Client: The target is an endonuclease/exonuclease/phosphatase domain-containing protein from Osteoglossocephalai: RALSSIGANFTVLTINVRGLRNAVKRAAVFQDLASISPTICCLQEVHLRDQRDEALFSQQWVRGRAYWSVGGVHSSGVGILLGDRTFEKVTEKLKRVRDL

The starting nanobody, numbered sequentially, is: QVQLVESGGSLVQPGGSLRLSCAASGRTLSDYYMGWFRQAPGKEREFVAAINWGTGRTNYADSAKGRFTLSRDNTKNTVYLQMNSLKPDDTAVYYCAALRLRLRGGTLDDDLYWGQGTQVTVSS

Here is the predicted structure of the unmutated complex.
């Protein structure tokens, strides 16, 4: 997979991460995502347990805002990570894409 | 499988320096993220520093920035952690870790390996 200069304005990456509670894996994943620099990254099966995980993982994603849906006892949960420089522009672009 | 062997841990005085080594065997490392974690008694294992072997990009915990330097030797499949200006708070067992992340059909598959650890003690 290659990101082109066209992706510099708006790129979406989606990954089923199969758990992010492990700190080694989480650091590696966040480093790789930061280097790819997608506008939005959608993560599935994040396995956050509670709001403490939500706060910690958001703090460790230093590039921008992160939104998490904390799963229940039987749910894997999801995450949405935004790039820090474009988080407001990303939100507006998502609204326009959705409306089209 | 990947086997990891740490070395270089010892007792040093505050302000001292140590260099830790972690040699990897078993497979080529081009797809691996390798690094150091540490665990003090009664605390959770915490990230110290890591390198993406393929790109050479490094990442450091805030507690390590400016004092610790991560480097590698591609011919020996070894990462080094140079630790300077050591403080008593750096006392811990230091573990080497190797992680391969692979995307397969949009799903992340990960292989994680740990070494057995090397003790670093900084005594006042």
């Amino acid at each position: 997979r290659a990101l082109s200069s066209i992706g510099a304005n708006f790129t979406v990456l989606t990954i089923n991460v199969r758990g992010l509670r492990n700190a080694v894996k989480r650091a590696a994943v966040f480093q790789d995502l930061a280097s790819i620099s997608p506008t939005i990254c959608c993560l599935q099966e994040v396995h956050l347990r509670d709001q403490r995980d939500e706060a910690l993982f958001s703090q460790q994603w230093v590039r921008g805002r992160a939104y998490w849906s904390v799963g229940g006892v039987h749910s894997s949960g999801v995450g949405i990570l935004l790039g820090d420089r474009t988080f407001e522009k990303v939100t507006e672009k998502l609204k326009r894409v959705r409306d089209l | 499988q990947v086997q990891l062997v740490e070395s270089g841990g010892s007792l040093v005085q505050p302000g001292g320096s140590l260099r830790l080594s972690c040699a990897a065997s078993g497979r080529t490392l081009s797809d691996y993220y390798m690094g150091w974690f540490r665990q003090a008694p009664g605390k959770e294992r915490e990230f110290v520093a890591a390198i993406n072997w393929g790109t050479g990009r490094t990442n450091y915990a805030d507690s390590a920035k400016g004092r610790f330097t991560l480097s590698r030797d591609n011919t020996k499949n070894t990462v080094y952690l140079q630790m300077n200006s050591l403080k008593p708070d750096d006392t811990a067992v230091y573990y080497c870790a190797a992680l391969r992340l692979r995307l397969r059909g949009g799903t992340l598959d990960d292989d994680l390996y740990w070494g057995q650890g090397t003790q670093v003690t900084v005594s006042s």

Consultant: All structures and binding outcomes here are predictions from modeled complexes, not measurements.

Client: Is Thr107→Leu predicted to bind more weakly than the starting design, or more strongly?

Consultant: More weakly, the prediction says. Thr107 in CDR3 rests against the target's Asn16 and Arg18. Leucine may be too long for that polar spot, though the variant cannot be placed reliably.

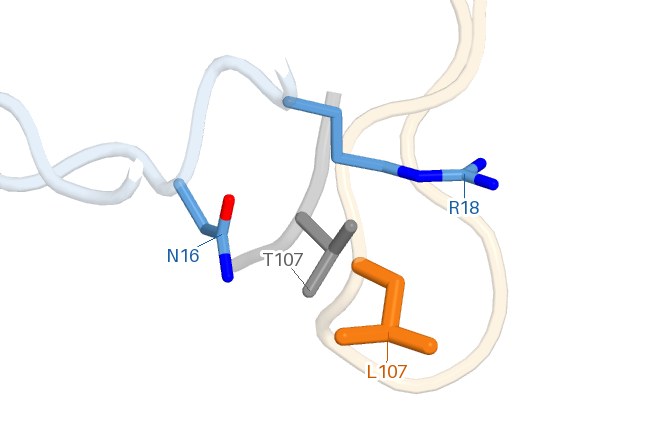
Thr107→Leu beside target Asn16 and Arg18, with the old side chain gray, the new one orange and target residues blue. Here and below, any dashes link polar atoms that lie close in one sampled model; only those that persist from model to model count as bonds in the text.

Client: Does Gly106→Glu + Asp110→Phe enhance binding?

Consultant: No, predicted binding falls. Gly106 makes a backbone hydrogen bond with target Asn16, and Asp110 a salt bridge with target Lys25. Phenylalanine cannot keep that bridge, but either mutation could be responsible.

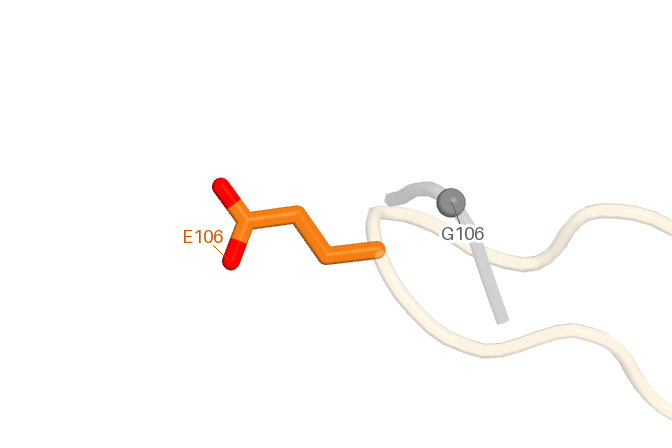
Gly106→Glu, with no target residue close enough to draw.

Client: Does Gly35→Asn weaken the interaction?

Consultant: No, the modeled interaction tightens greatly. Gly35 in CDR1 has no steady contact, whereas asparagine reaches target Val24, plausibly filling a gap. This variant becomes the current lead.

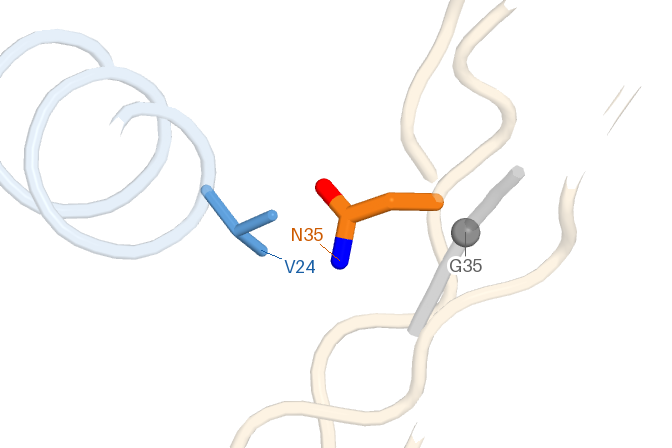
Gly35→Asn with target Val24.

Client: Does Asn35→Leu + Leu112→Ile lose affinity?

Consultant: Yes, much predicted affinity is lost. Both original residues touch target Val24. Hydrophobic replacements might seem suited to a valine, so shape or lost polarity may matter, but no dependable pose shows which.

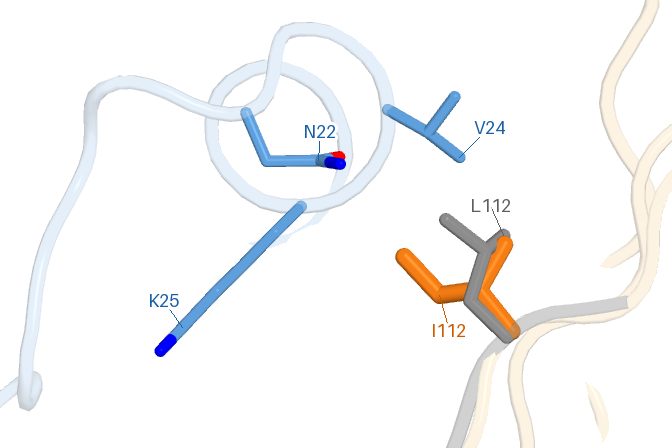
Leu112→Ile near target Asn22, Val24 and Lys25.

Client: Say we engineer in Leu99→Lys. Gain, loss or no real change?

Consultant: A large predicted loss. Leu99 in CDR3 also lies against target Val24. Lysine probably brings a positive charge onto that hydrophobic patch, near the target's own Lys25.

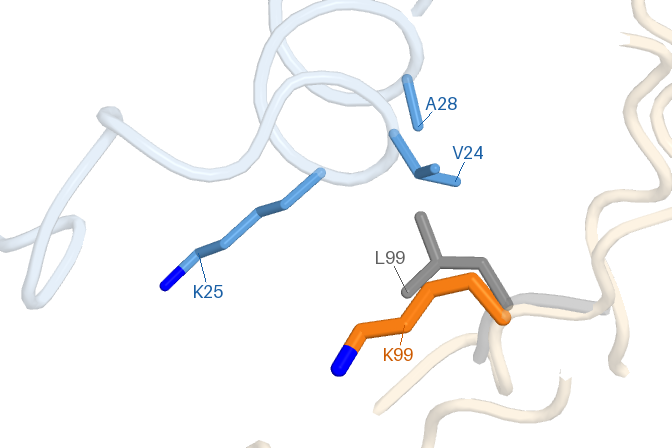
Leu99→Lys near target Val24, Lys25 and Ala28.

Client: Does Leu108→Glu make this a better binder?

Consultant: No, a far worse one by prediction. Leu108 contacts target Val17 while its backbone hydrogen-bonds to target Asn16. Burying a carboxylate against valine is likely costly and could unseat the loop.

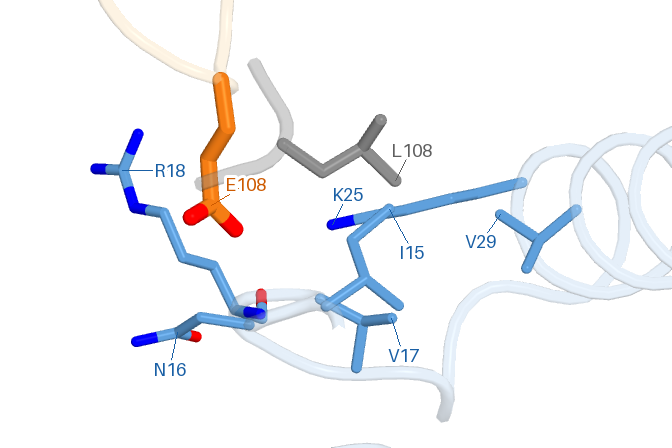
Leu108→Glu with target Ile15, Asn16, Val17 and Arg18.

Client: Is Leu101→Phe + Leu108→Phe expected to bind more weakly than the current lead, or more strongly?

Consultant: Far more weakly, by prediction. Leu101 nestles against Ala28 and Val29 on the target's helix, and Leu108 against target Val17. The rings keep the hydrophobic character, so one or both may simply be too bulky.

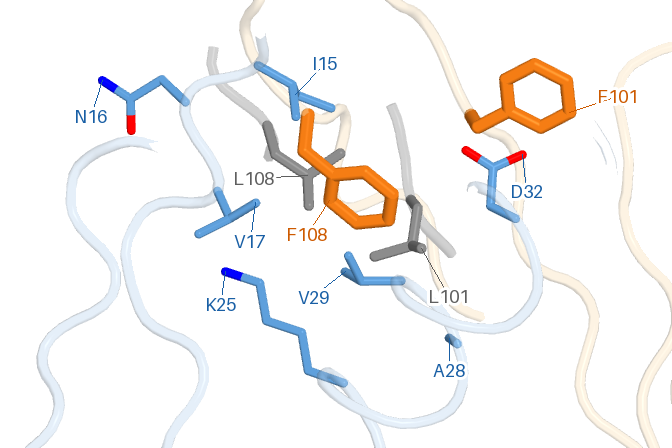
Leu101→Phe and Leu108→Phe near target Val17, Ala28 and Val29.

Client: Does Asn35→Ile + Ala50→His + Ala97→Trp enhance binding?

Consultant: No, it sharply reduces predicted binding. Asn35 and Ala97 touch target Val24, and Ala50 in CDR2 grazes target Gln31. Swapping two alanines for rings may overcrowd this face, though the new arrangement is unresolved.

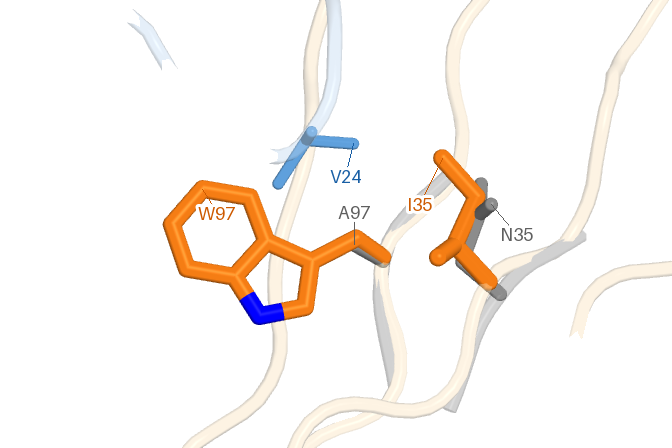
Asn35→Ile and Ala97→Trp with target Val24.

Client: Does Tyr33→Ile + Thr107→Glu + Leu108→Ile weaken the interaction?

Consultant: Yes, severely in the model. Tyr33 in CDR1 hydrogen-bonds to target Asp32 in the current lead, which isoleucine's side chain cannot do. The other mutations alter the stretch along target Asn16, Val17 and Arg18, so the blame cannot be divided.

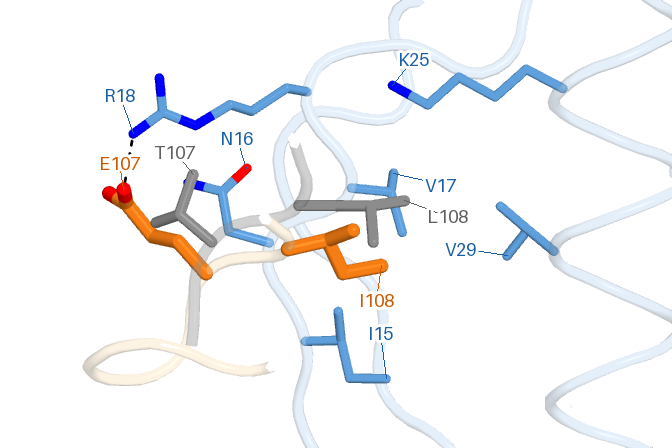
Thr107→Glu and Leu108→Ile near target Asn16, Val17 and Arg18.

Client: Does Thr107→Ser + Leu108→Phe lose affinity?

Consultant: Yes, the predicted loss is large. Serine removes a methyl group near target Asn16 and Arg18, while phenylalanine adds bulk at target Val17. Phe108 features in both this loss and an earlier one, which is suggestive, but it is never alone.

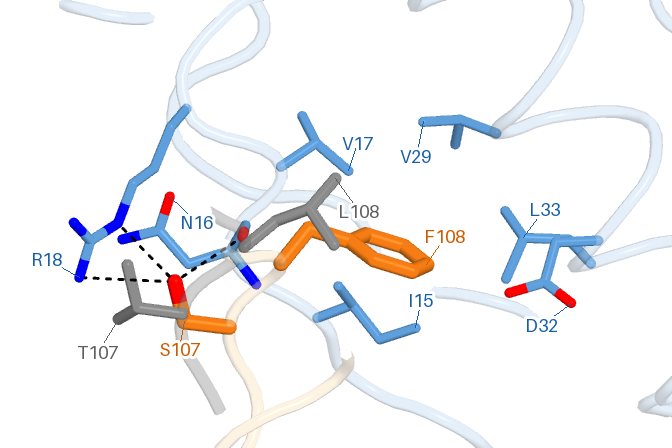
Thr107→Ser and Leu108→Phe near target Asn16, Val17 and Arg18.

Client: Say we introduce Thr107→Val + Asp110→Pro + Leu112→Ser. Gain, loss or no real change?

Consultant: A predicted gain, with the nanobody settling differently. Val107 only brushes target Arg18, and Ser112 lets go of target Val24. Pro110 trades the salt bridge for close contact with target Lys25 and Ala28, and may stiffen the loop.

Elsewhere, Tyr33 leaves target Asp32 and hydrogen-bonds to the target's Ser35 and Gln31 backbone. Binder Asn35 gains a hydrogen bond to Gln31, while binder Asn59 loses touch with it. No single mutation can take the credit, and all three enter the current lead.

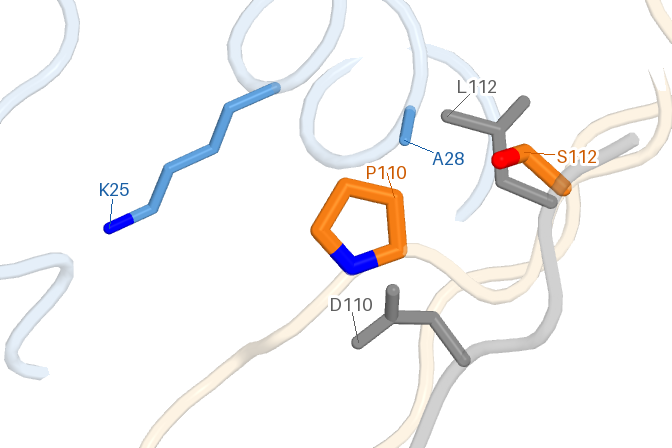
Asp110→Pro and Leu112→Ser with target Lys25 and Ala28, the old binder overlaid on the new pose.

Client: Does Gly54→Arg + Leu103→Lys make it a better binder?

Consultant: Yes, according to the prediction. Leu103 has no steady contact by this stage, whereas lysine forms a salt bridge with target Asp32. Position 54 in CDR2 has no lasting contact either way, and Leu99 slips off target Ala28. The bridge is the likeliest cause, though it is not isolated. Both mutations join the current lead.

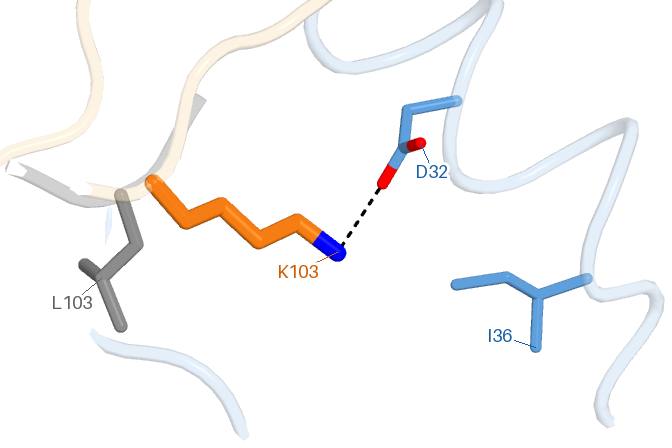
Leu103→Lys with target Asp32 and Ile36.

Client: Is Arg57→Ile + Arg100→Phe predicted to bind more weakly, or more strongly?

Consultant: More weakly, in the model. Ile57 removes a repulsion between CDR2 and target Arg63 but makes no steady contact, and Phe100 only skims target Ala28, as arginine does. Leu99 gains target Ala27 and Ala28. However, Tyr33 loses its hydrogen bond to target Ser35 and Pro110 its contact with Ala28, which may outweigh the benefits.

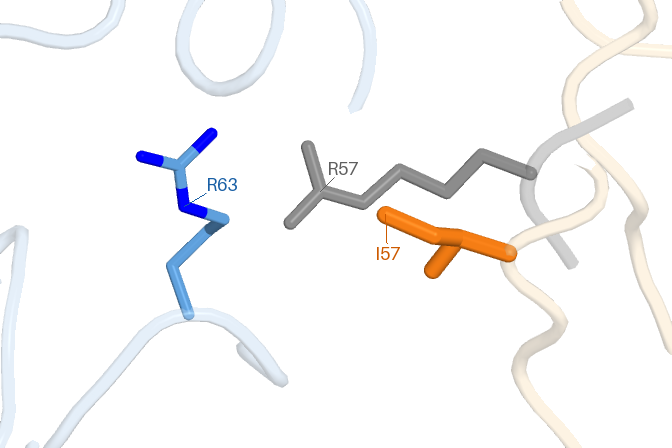
Arg57→Ile with target Arg63.

Client: Does Asn35→Gln enhance binding?

Consultant: No, predicted binding drops steeply. Asn35 hydrogen-bonds to target Gln31. Glutamine offers the same amide one carbon farther out, so reach and fit appear critical here.

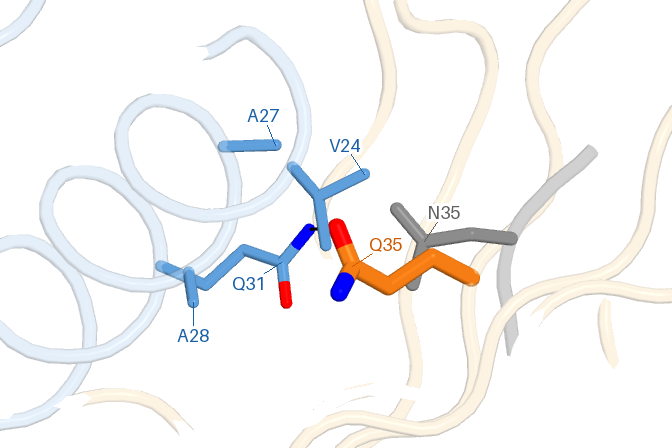
Asn35→Gln near target Val24, Ala27, Ala28 and Gln31.

Client: Does Tyr33→Glu + Leu108→Ile + Pro110→Ala weaken the interaction?

Consultant: Yes, greatly in the model. Tyr33 contacts target Gln31 and Ser35, Leu108 covers target Ile15 and Val17, and Pro110 meets target Val24, Lys25 and Ala28. Three contact points change shape together, and no trustworthy pose remains to separate their effects.

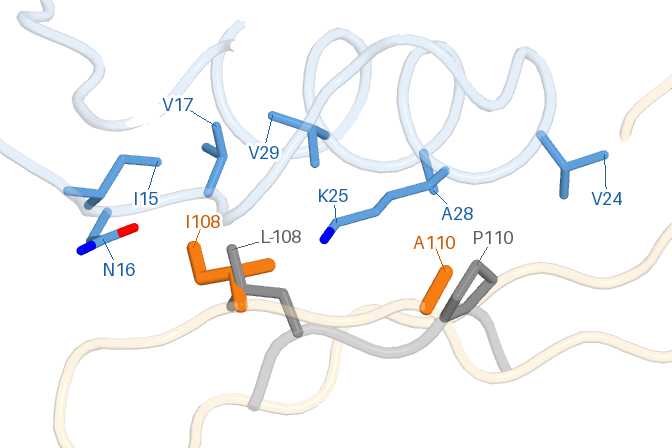
Leu108→Ile and Pro110→Ala near target Ile15, Val17, Val24, Lys25 and Ala28.

Client: Does Leu99→Met + Arg100→Ile lose affinity?

Consultant: Yes, predicted affinity falls. Methionine keeps target Val24 and adds Ala27 and Ala28, while Ile100 gives up only a faint touch on Ala28. The contacts do not explain the loss.

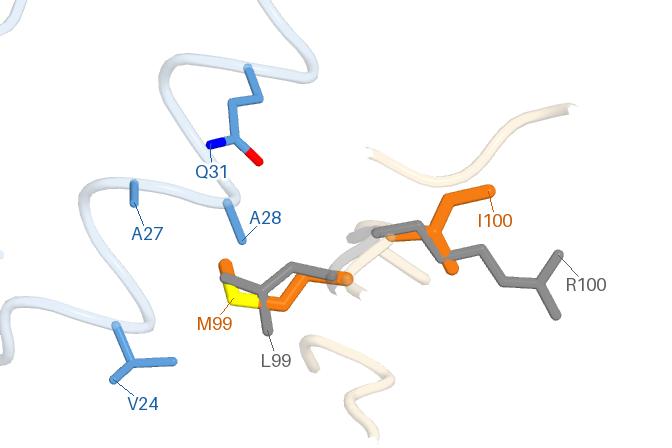
Leu99→Met and Arg100→Ile near target Val24, Ala27, Ala28 and Gln31.

Client: Say we make Asn35→Tyr + Arg100→Phe + Leu101→Lys. Gain, loss or no real change?

Consultant: A large predicted loss. Arg100 hardly engages the target, but tyrosine may be too big to preserve Asn35's bond with target Gln31. Leu101 touches target Ala28, Val29 and Asp32, and a lysine there could disturb the hydrophobic contacts despite the nearby acid.

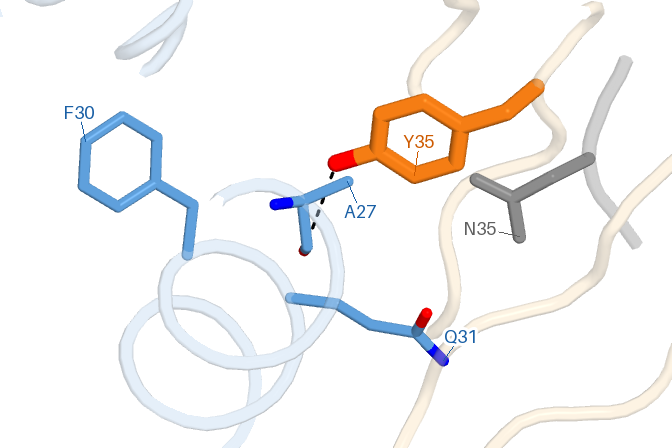
Asn35→Tyr near target Ala27, Phe30 and Gln31.

Client: Does Leu99→Phe + Arg100→Tyr make it a better binder?

Consultant: No, it is predicted to be far worse. Leu99 sits on target Val24, and Arg100 just reaches target Ala28. Aromatic rings may not fit against the helix here, though the variant's placement is too uncertain to tell.

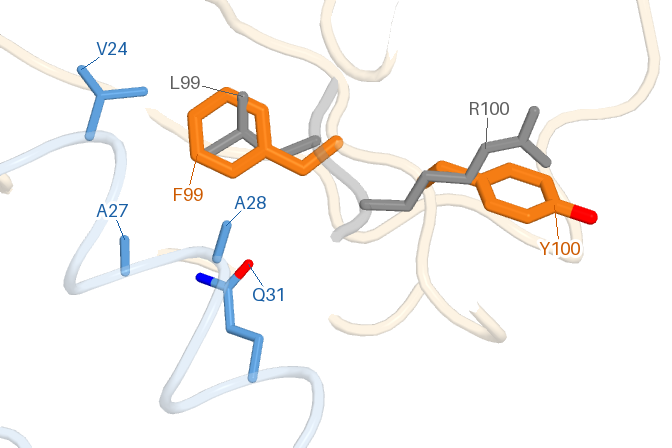
Leu99→Phe and Arg100→Tyr near target Val24, Ala27, Ala28 and Gln31.

Client: Which design comes out best overall?

Consultant: The lead from the step that adds Lys103. It carries Gly35→Asn + Gly54→Arg + Leu103→Lys + Thr107→Val + Asp110→Pro + Leu112→Ser. It is predicted to bind far better than the start, with moderate confidence in its interface.

Its sequence is: QVQLVESGGSLVQPGGSLRLSCAASGRTLSDYYMNWFRQAPGKEREFVAAINWRTGRTNYADSAKGRFTLSRDNTKNTVYLQMNSLKPDDTAVYYCAALRLRKRGGVLDPDSYWGQGTQVTVSS

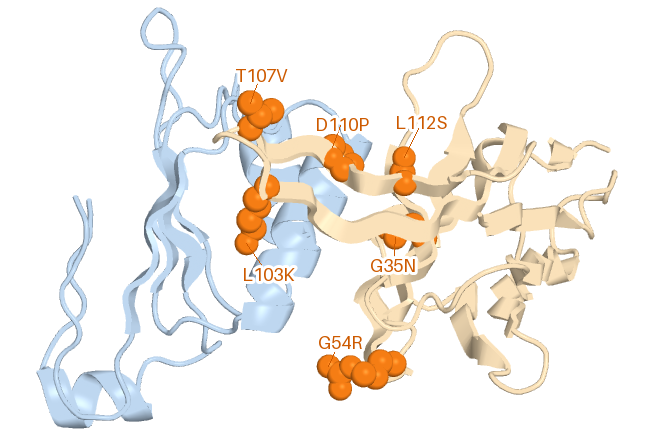
The final complex, with the target pale blue, the binder pale orange and side chains that differ from the start as orange spheres.

Client: What does this target want from a binder?

Consultant: The predictions favor hydrophobic cover for the target's helix from Ala23 to Val29, supplied by the binder's Leu99, Leu101 and Pro110 and framework Phe37 and Trp114. Binder Leu108 covers target Ile15 and Val17.

Farther along the helix, they favor well-placed polar groups: a short amide at binder position 35 for target Gln31, tyrosine at 33 for target Ser35, and lysine at 103 for target Asp32. At the edge, binder Asn59 meets target Val62, and binder Tyr60 and Asp62 hydrogen-bond to target Gln59.

They disfavor charge at binder positions 99 and 108, and lengthening Asn35. Aromatic replacements for the contacting leucines and substitutions of Arg100 also fare poorly, though only in combinations. Extra contacts alone are no guarantee, and the predictions favor preserving the close fit and hydrogen bonds along the helix.